# Side-chain replacements in a minibinder against bacterial glutaredoxin

The target was a bacterial glutaredoxin: MSDVKERIEKILEEHKAVLFMKGTPSFPQCGFSMRASAILQELGADYFAVDVLEDPEIREGIKVFGNWPTIPQLYVNKELLGGSDILMEMFETGELKAALEA

The starting binder was: NLIRELENAFLRQQALETVKGDPEAQGLFLKTLDSLTEEEQDKFIYLFMKIYQLLEDEEDMKKVDVIKEAKARLEAIKAQ

In silico complex, binder last:
Amino acid sequence: MSDVKERIEKILEEHKAVLFMKGTPSFPQCGFSMRASAILQELGADYFAVDVLEDPEIREGIKVFGNWPTIPQLYVNKELLGGSDILMEMFETGELKAALEA
Amino acid sequence: NLIRELENAFLRQQALETVKGDPEAQGLFLKTLDSLTEEEQDKFIYLFMKIYQLLEDEEDMKKVDVIKEAKARLEAIKAQ
Repeated sequence: MSDVKERIEKILEEHKAVLFMKGTPSFPQCGFSMRASAILQELGADYFAVDVLEDPEIREGIKVFGNWPTIPQLYVNKELLGGSDILMEMFETGELKAALEA
Repeated sequence: NLIRELENAFLRQQALETVKGDPEAQGLFLKTLDSLTEEEQDKFIYLFMKIYQLLEDEEDMKKVDVIKEAKARLEAIKAQ
């Protein structure tokens, strides 16, 4: 059992919506992370952003934790919704707004 | 879509920076862009960055191989 798994679980317990991203919403460092944060900002979502570039253990740990090989990753109610492409699809269908409000 | 346009611009800058320190990759990348329309360039850059982010931590990853794979995927899409 790794310390990073427990750190991730604590973050997910403390926040309903968590975006693991490269950079911050104000200063994204990857176009895929920028798109994810832009989608959430367009929806007016209340979310907690984790900059994985500041924490290499979380950067690698979140890929194992979510069984998802890339950044960004959005979690809502402790469940991985997806990365940048899935979030765009869910945004376009309205499913993302519904998931954030559930 | 404004979000998609912003993503494309960001990814283009990011891709150019990614190949900047690798003259062989940079040369192939720029030559590839010169052969494409703007719409094809955006799709090629998107594919390059998607593949790159999956492989960037692999010890034997070569950026020229990522470019070639992105080109192949673009050509497959065009051929239907």

All structures and binding effects here were computed rather than measured, so experiments might show something different.

## Step 1: Ile3Val/Leu6Ile/Tyr46Phe/Leu54Phe

Relative to the starting design, Ile3Val/Leu6Ile/Tyr46Phe/Leu54Phe was predicted to disfavor complex formation. In the binder's first helix, Ile3 had rested against the target's Arg35, Ala38, Ile39 and Met88, whereas the shorter valine held no stable contact. The other three positions kept their packing partners, though Phe46 lacked the hydroxyl that had hydrogen-bonded to target Asp85. Lost reach at position 3 was a plausible cause, but no replacement was tested alone. The starting design remained the incumbent.

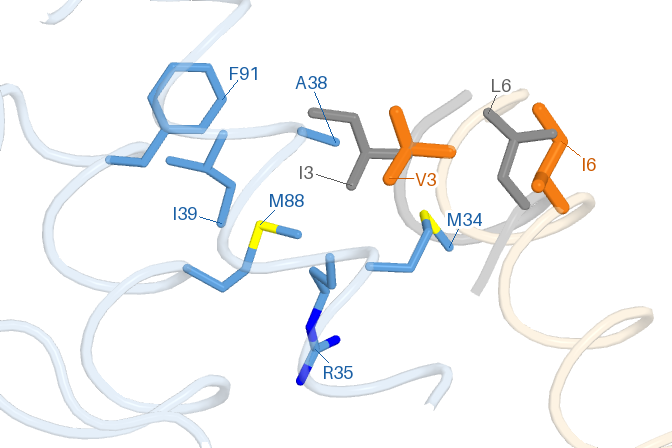
Ile3Val and Leu6Ile near target Met34, Arg35, Ala38 and Ile39, with old side chains gray, new ones orange and target residues blue. Only one of the repeated predictions is pictured each time, with dashes for its possible hydrogen bonds; the text goes by what most predictions agree on, which may be fewer bonds.

## Step 2: Ile3Met/Arg4Gln/Leu11Ala/Glu56Asp

If the binder took on Ile3Met/Arg4Gln/Leu11Ala/Glu56Asp, its engagement was expected to be severely impaired. No reliable bound arrangement emerged, and the set was dropped. Removing binder Arg4 from beside target Arg35 should have eased a repulsion. However, alanine offered less surface than Leu11 had laid on the target's Gly31 and Phe32, and aspartate shortened the binder's reach toward Lys22 and Arg59. Either could have outweighed that relief.

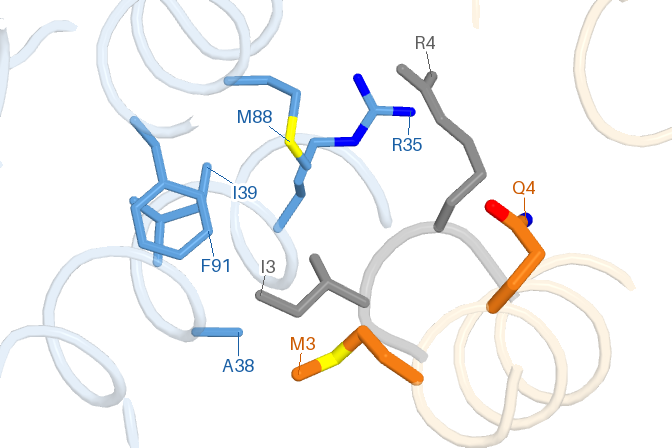
Ile3Met and Arg4Gln near target Arg35, Ala38, Ile39 and Met88.

## Step 3: Leu6Val/Tyr46Phe

With Leu6Val/Tyr46Phe in place, predicted engagement was far worse than the incumbent's. Binder Val6 still met target Met34, and Phe46, in the third helix, still met target Phe32, again without the bond to Asp85. These modest changes did not explain so large a decline. Neither replacement was kept.

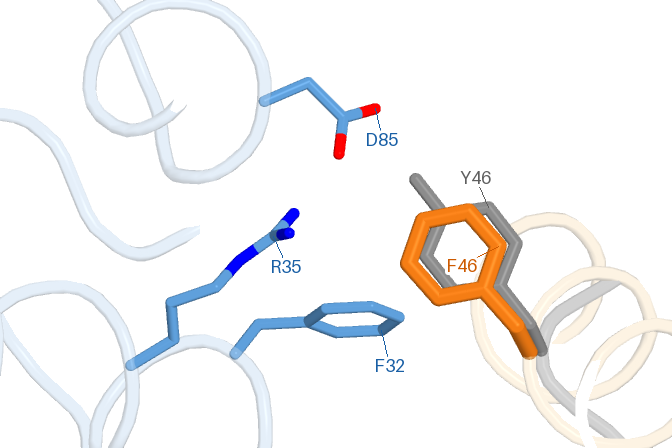
Tyr46Phe beside target Phe32, Arg35 and Asp85.

## Step 4: Gln14Asn/Gln26Glu

Compared with the incumbent, Gln14Asn/Gln26Glu seemed to favor complex formation in the predictions. Binder Gln14 had touched target Cys30 and hydrogen-bonded to the backbone of Gly31. Asparagine kept both interactions and added a backbone bond to Gln29, suggesting that the shorter amide fitted this stretch well. Position 26, in the binder's second helix, had no lasting target contact either way, though its contribution could not be excluded. Both replacements were carried forward.

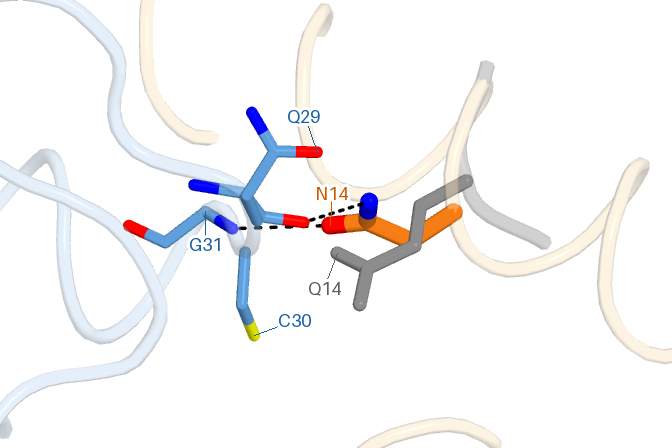
Gln14Asn beside target Gln29, Cys30 and Gly31.

## Step 5: Leu11Thr/Lys50Ala/Gln53Glu/Asp57Lys

On taking Leu11Thr/Lys50Ala/Gln53Glu/Asp57Lys, the binder was predicted to engage much more poorly, and it could not be placed with confidence. Its Leu11, Lys50 and Gln53 had all surrounded target Phe32, and Lys50 had also paired with target Asp85. Lysine in place of the loop residue Asp57 might have suited the target's nearby Glu60, but it gave up a salt bridge to Lys63. The losses could not be separated, and the incumbent stood.

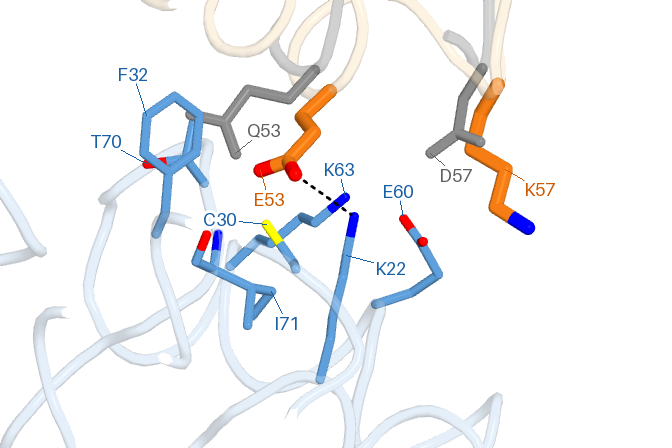
Gln53Glu and Asp57Lys near target Phe32, Glu60, Lys63 and Thr70.

## Step 6: Ile3Leu/Leu6Met/Glu7Arg/Leu11Glu

With Ile3Leu/Leu6Met/Glu7Arg/Leu11Glu in place, modelled engagement fell far below the incumbent's, leaving no trustworthy complex. Binder Glu7 had formed a salt bridge with target Arg35, so arginine there would have turned attraction into repulsion. Glu11 would also have brought a charge to the nonpolar surface of target Gly31 and Phe32. Both were plausible liabilities, and the set was discarded.

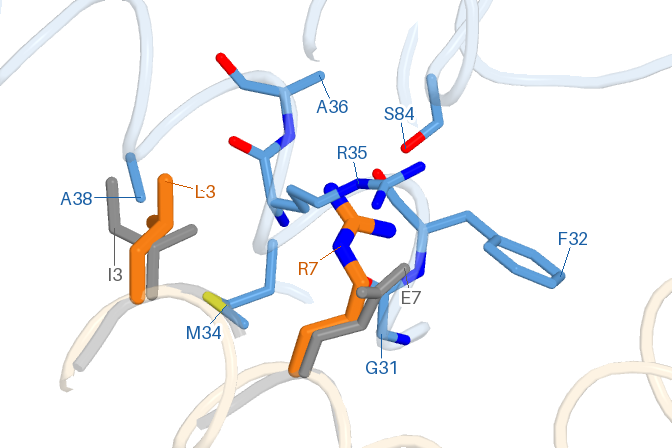
Glu7Arg and Ile3Leu, overlaid on the earlier design's pose, near target Met34, Arg35 and Ala38.

## Step 7: Glu5Ala/Leu11Met/Lys31Glu/Gln53Glu

Relative to the incumbent, Glu5Ala/Leu11Met/Lys31Glu/Gln53Glu was predicted to disfavor the complex strongly. Binder positions 5 and 31 made no stable target contact, and Met11 retained leucine's partners. Glu53 gained a salt bridge to target Lys22 but lost Thr70. Binder Ile3 meanwhile traded Arg35 for Phe91, and Leu6 left Met34, hinting that the first helix had shifted. The new charge pair did not rescue the set, which was dropped.

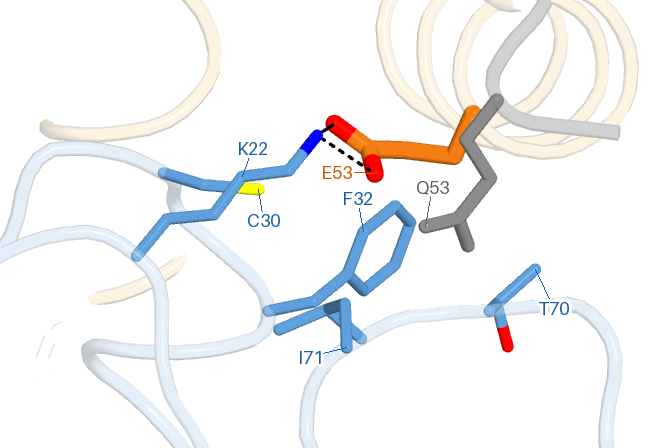
Gln53Glu near target Lys22, Phe32 and Thr70.

## Step 8: Phe10Tyr

If the binder took on Phe10Tyr, its engagement was expected to be enhanced. The first-helix phenylalanine had lain across the target's Pro28, Gln29, Cys30, Gly31 and Met34, while tyrosine kept only Pro28, Gly31 and Met34. No new hydrogen bond appeared, so the contacts did not account for the gain. The hydroxyl may have suited a partly exposed edge while the ring preserved the main packing. Tyr10 joined the incumbent.

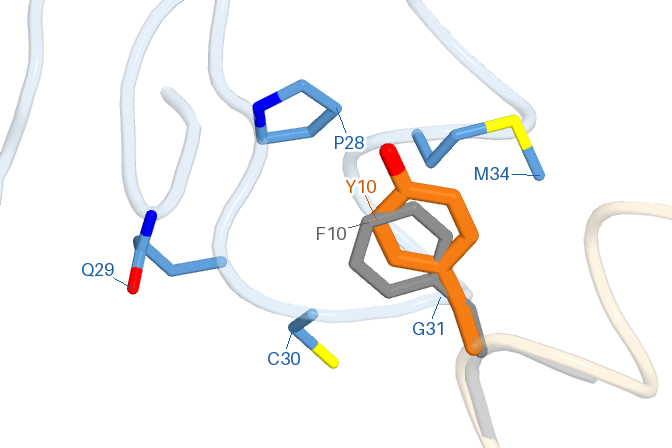
Phe10Tyr beside target Pro28, Gln29, Cys30, Gly31 and Met34.

## Step 9: Tyr10Ile/Leu11Arg

With Tyr10Ile/Leu11Arg in place, the target was predicted to be engaged far worse than by the incumbent, and no dependable binding geometry was found. The pair removed the flat ring covering target Pro28, Gly31 and Met34 and put a long, charged side chain where leucine had met Phe32. Either might have spoiled the close approach that a glycine allows, and neither was kept.

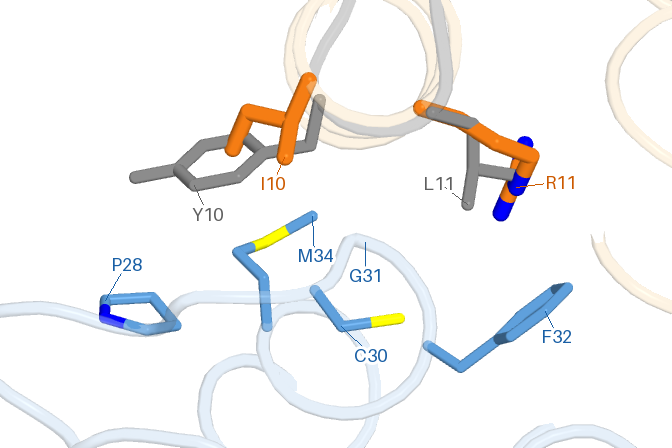
Tyr10Ile and Leu11Arg, overlaid on the earlier design's pose, near target Pro28, Gly31, Phe32 and Met34.

## Step 10: Gln53Ser

Against the incumbent, Gln53Ser seemed to leave predicted complex formation about unchanged. The third-helix glutamine had leaned on target Phe32 and Thr70, whereas serine only grazed those residues and Pro69. This suggested that glutamine's packing contributed little. With no clear gain, Gln53 stayed.

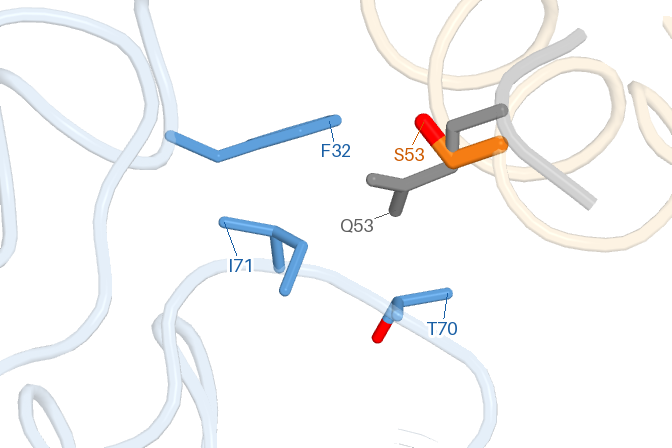
Gln53Ser near target Phe32, Thr70 and Ile71.

## Step 11: Thr18Val/Lys43Glu/Tyr46His/Glu59Pro

On taking Thr18Val/Lys43Glu/Tyr46His/Glu59Pro, the binder was predicted to engage the target better. Only position 46 was in steady contact, and histidine kept a ring against target Phe32 while losing tyrosine's bond to Asp85. That bond was therefore dispensable here, and its loss was a doubtful explanation for steps 1 and 3. The other replacements could have acted through overall charge or the binder's shape, with Pro59 perhaps stiffening a loop. None could be credited individually, and all four were carried forward.

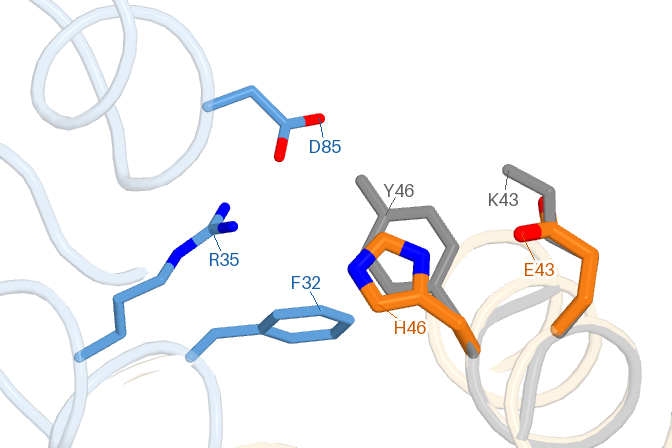
Tyr46His and Lys43Glu near target Phe32, Arg35 and Asp85.

## Step 12: Ile3Tyr

With Ile3Tyr in place, computed engagement was worse than the incumbent's. Tyrosine kept the target's Arg35 and Ala38, reached Met88 and Phe91, and hydrogen-bonded to Glu42, but lost Ile39. Broader contact evidently did not mean a better fit, perhaps because the ring sat less snugly on this helical surface than a compact, branched side chain. Ile3 was retained.

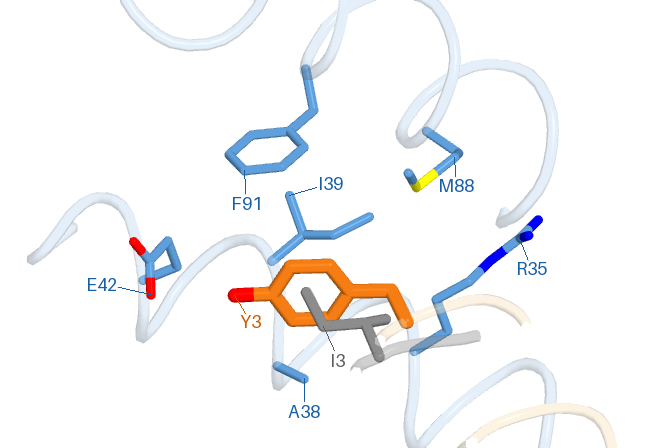
Ile3Tyr among target Arg35, Ala38, Ile39, Glu42, Met88 and Phe91.

## Step 13: Ile3Leu/Leu6Tyr/Tyr10Gly/Lys50Tyr

Relative to the incumbent, Ile3Leu/Leu6Tyr/Tyr10Gly/Lys50Tyr was predicted to disfavor complex formation heavily. Binder Leu3 and Tyr6 widened their contacts, but Gly10 scarcely brushed target Gly31 and Met34. Tyr50 touched Thr70, giving up lysine's packing on Phe32 and its salt bridge with Asp85. The binder's Asp57 also lost its pairing with target Lys63. The missing ring and charge pairs probably outweighed the additions, and the set was dropped.

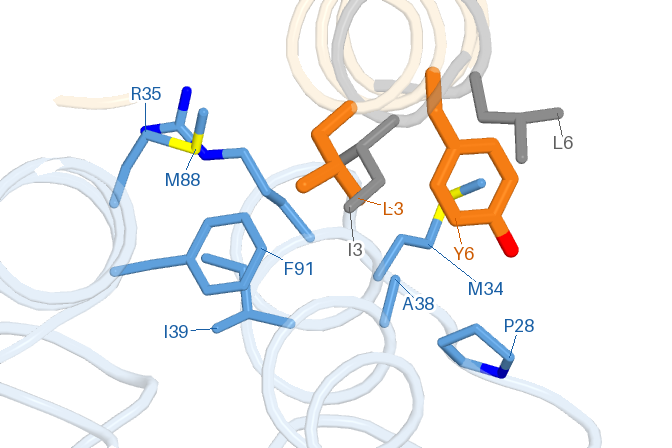
Ile3Leu and Leu6Tyr near target Met34, Ala38, Ile39, Met88 and Phe91.

## Step 14: Glu7Leu/Lys50Arg/Gln53Asn/Leu54Tyr

If the binder took on Glu7Leu/Lys50Arg/Gln53Asn/Leu54Tyr, its engagement was expected to be impaired. Leu7 touched target Gly31 and Arg35 but could not form glutamate's salt bridge. The three third-helix replacements kept their predecessors' partners, and Asn53 added a bond to the backbone of target Ile71, although binder His46 slipped off Phe32. The lost charge pair was a reasonable suspect, though not an isolated one. The incumbent stayed.

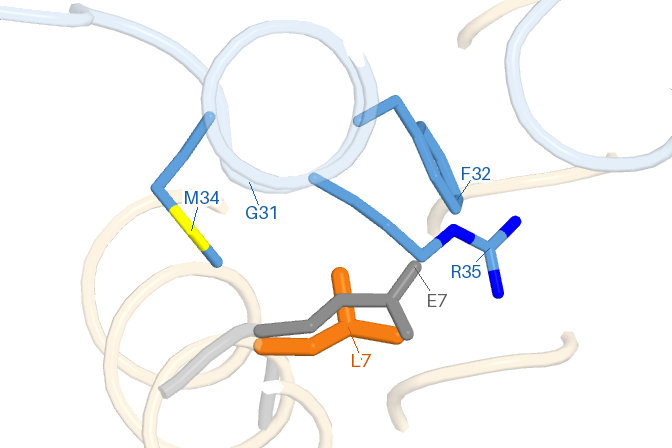
Glu7Leu near target Gly31, Phe32, Met34 and Arg35.

## Step 15: Leu6Ile/Glu7Trp/Tyr10Gln/Glu56Pro

With Leu6Ile/Glu7Trp/Tyr10Gln/Glu56Pro in place, predicted engagement was far poorer than the incumbent's, and the binder's placement became uncertain. The set removed the acids paired with target Arg35, Lys22 and Arg59, along with the ring over Pro28. Proline might also have disturbed the end of the binder's third helix. No single cause could be assigned, and nothing was kept.

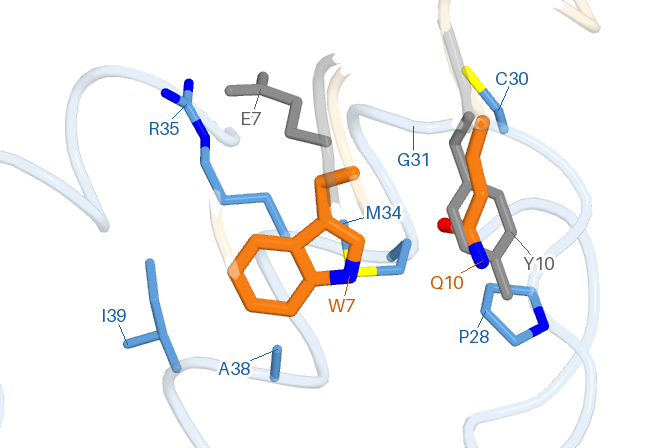
Glu7Trp and Tyr10Gln, overlaid on the earlier design's pose, near target Pro28, Gly31, Met34 and Arg35.

## Step 16: Ile3Arg

Compared with the incumbent, Ile3Arg was predicted to disfavor the complex sharply. This replacement alone left no credible bound structure. Isoleucine had fitted against target Arg35, Ala38 and Ile39, so arginine probably brought both a poor match for the nonpolar surface and repulsion from Arg35. Ile3 stayed.

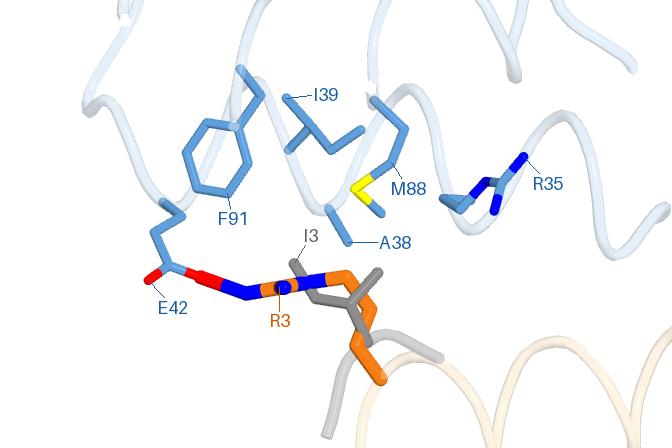
Ile3Arg near target Arg35, Ala38, Ile39 and Glu42.

## Step 17: Glu7Leu/Met49Phe

On taking Glu7Leu/Met49Phe, the binder was expected to engage far less well. Leu7 lay against target Gly31, Phe32 and Arg35, again without a salt bridge, and third-helix Phe49 met Phe32 as methionine had. Together with step 14, this suggested that extra nonpolar contact was a poor substitute for the acid, although the bulkier Phe49 could have shared the blame. The pair was dropped.

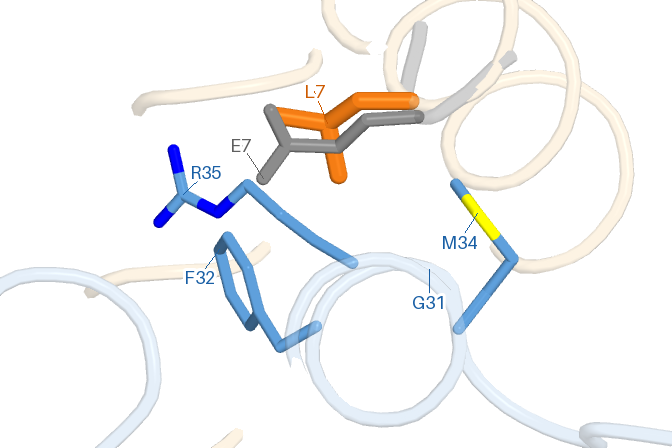
Glu7Leu beside target Gly31, Phe32 and Arg35.

## Step 18: Leu11Glu

With Leu11Glu in place, modelled engagement was much worse than the incumbent's. Glutamate made only glancing contact with target Gly31 and Phe32, and binder Asn14 lost its bond to the Gln29 backbone. A carboxylate is costly to bury without a partner, which probably explained the poor fit where leucine had packed. Leu11 was retained.

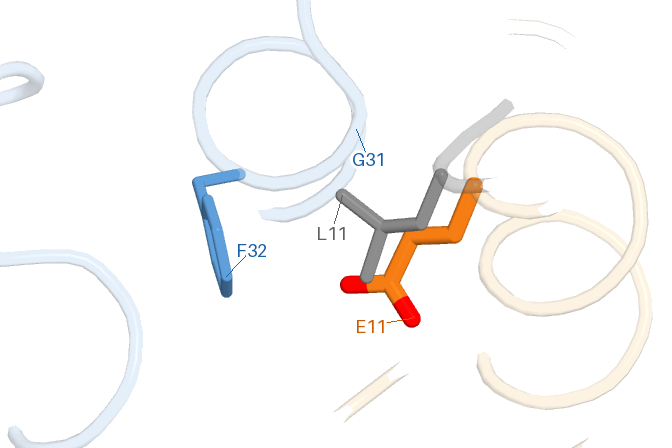
Leu11Glu beside target Gly31 and Phe32.

## Step 19: Glu56Ala

Relative to the incumbent, Glu56Ala was predicted to disfavor complex formation strongly. At the end of the binder's third helix, glutamate had bridged to the target's Lys22 and Arg59, while alanine made no lasting contact. Since nothing else was replaced, those charge pairs appeared to be a major anchor. Glu56 stayed.

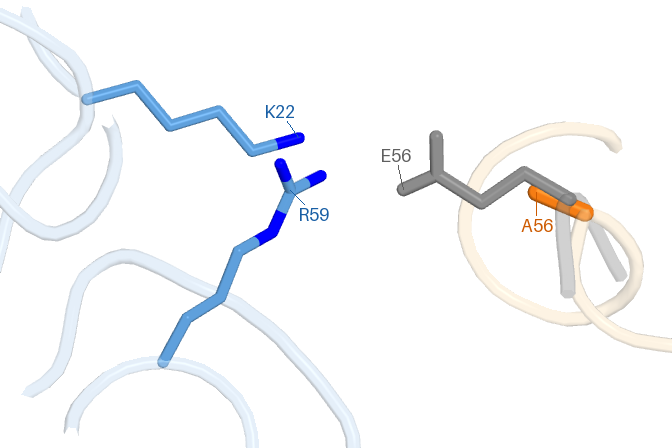
Glu56Ala near target Lys22 and Arg59.

## The resulting design and what the target favored

The best design came from step 11 and carried Phe10Tyr/Gln14Asn/Thr18Val/Gln26Glu/Lys43Glu/Tyr46His/Glu59Pro. It was predicted to engage far better than the starting binder, through a confidently modelled interface.

Its sequence was: NLIRELENAYLRQNALEVVKGDPEAEGLFLKTLDSLTEEEQDEFIHLFMKIYQLLEDEPDMKKVDVIKEAKARLEAIKAQ

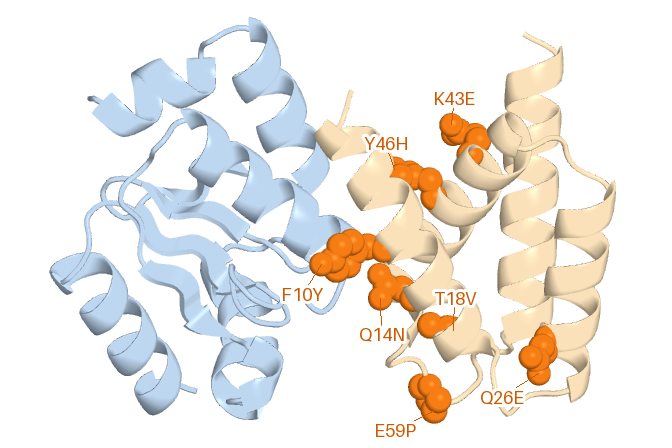
The whole final complex, with the target pale blue, the binder pale orange and side chains that differ from the start as orange spheres.

Along the binder's first helix, the predictions favored isoleucine at position 3 against target Ala38 and Ile39, tyrosine at 10 over Pro28, Gly31 and Met34, and leucine at 11 against Gly31 and Phe32. Evidence from combined replacements also supported leucine at 6 on Met34, glutamate at 7 opposite Arg35, and a short amide at 14 bonding to the Gln29 and Gly31 backbone.

On the third helix, they most clearly favored glutamate at 56, paired with target Lys22 and Arg59. The best design also kept His46, Met49 and Lys50 around target Phe32, Leu54 on Pro69 and Thr70, and salt bridges from Lys50 to Asp85 and from the loop's Asp57 to Lys63, though none of these was tested alone. Position 53 tolerated a small polar residue.

The predictions argued against arginine or tyrosine at 3, a charge at 11 and removal of the acid at 56. Less directly, they argued against losing the acid at 7 or the ring at 10. Added bulk or extra contacts did not by themselves make a better design.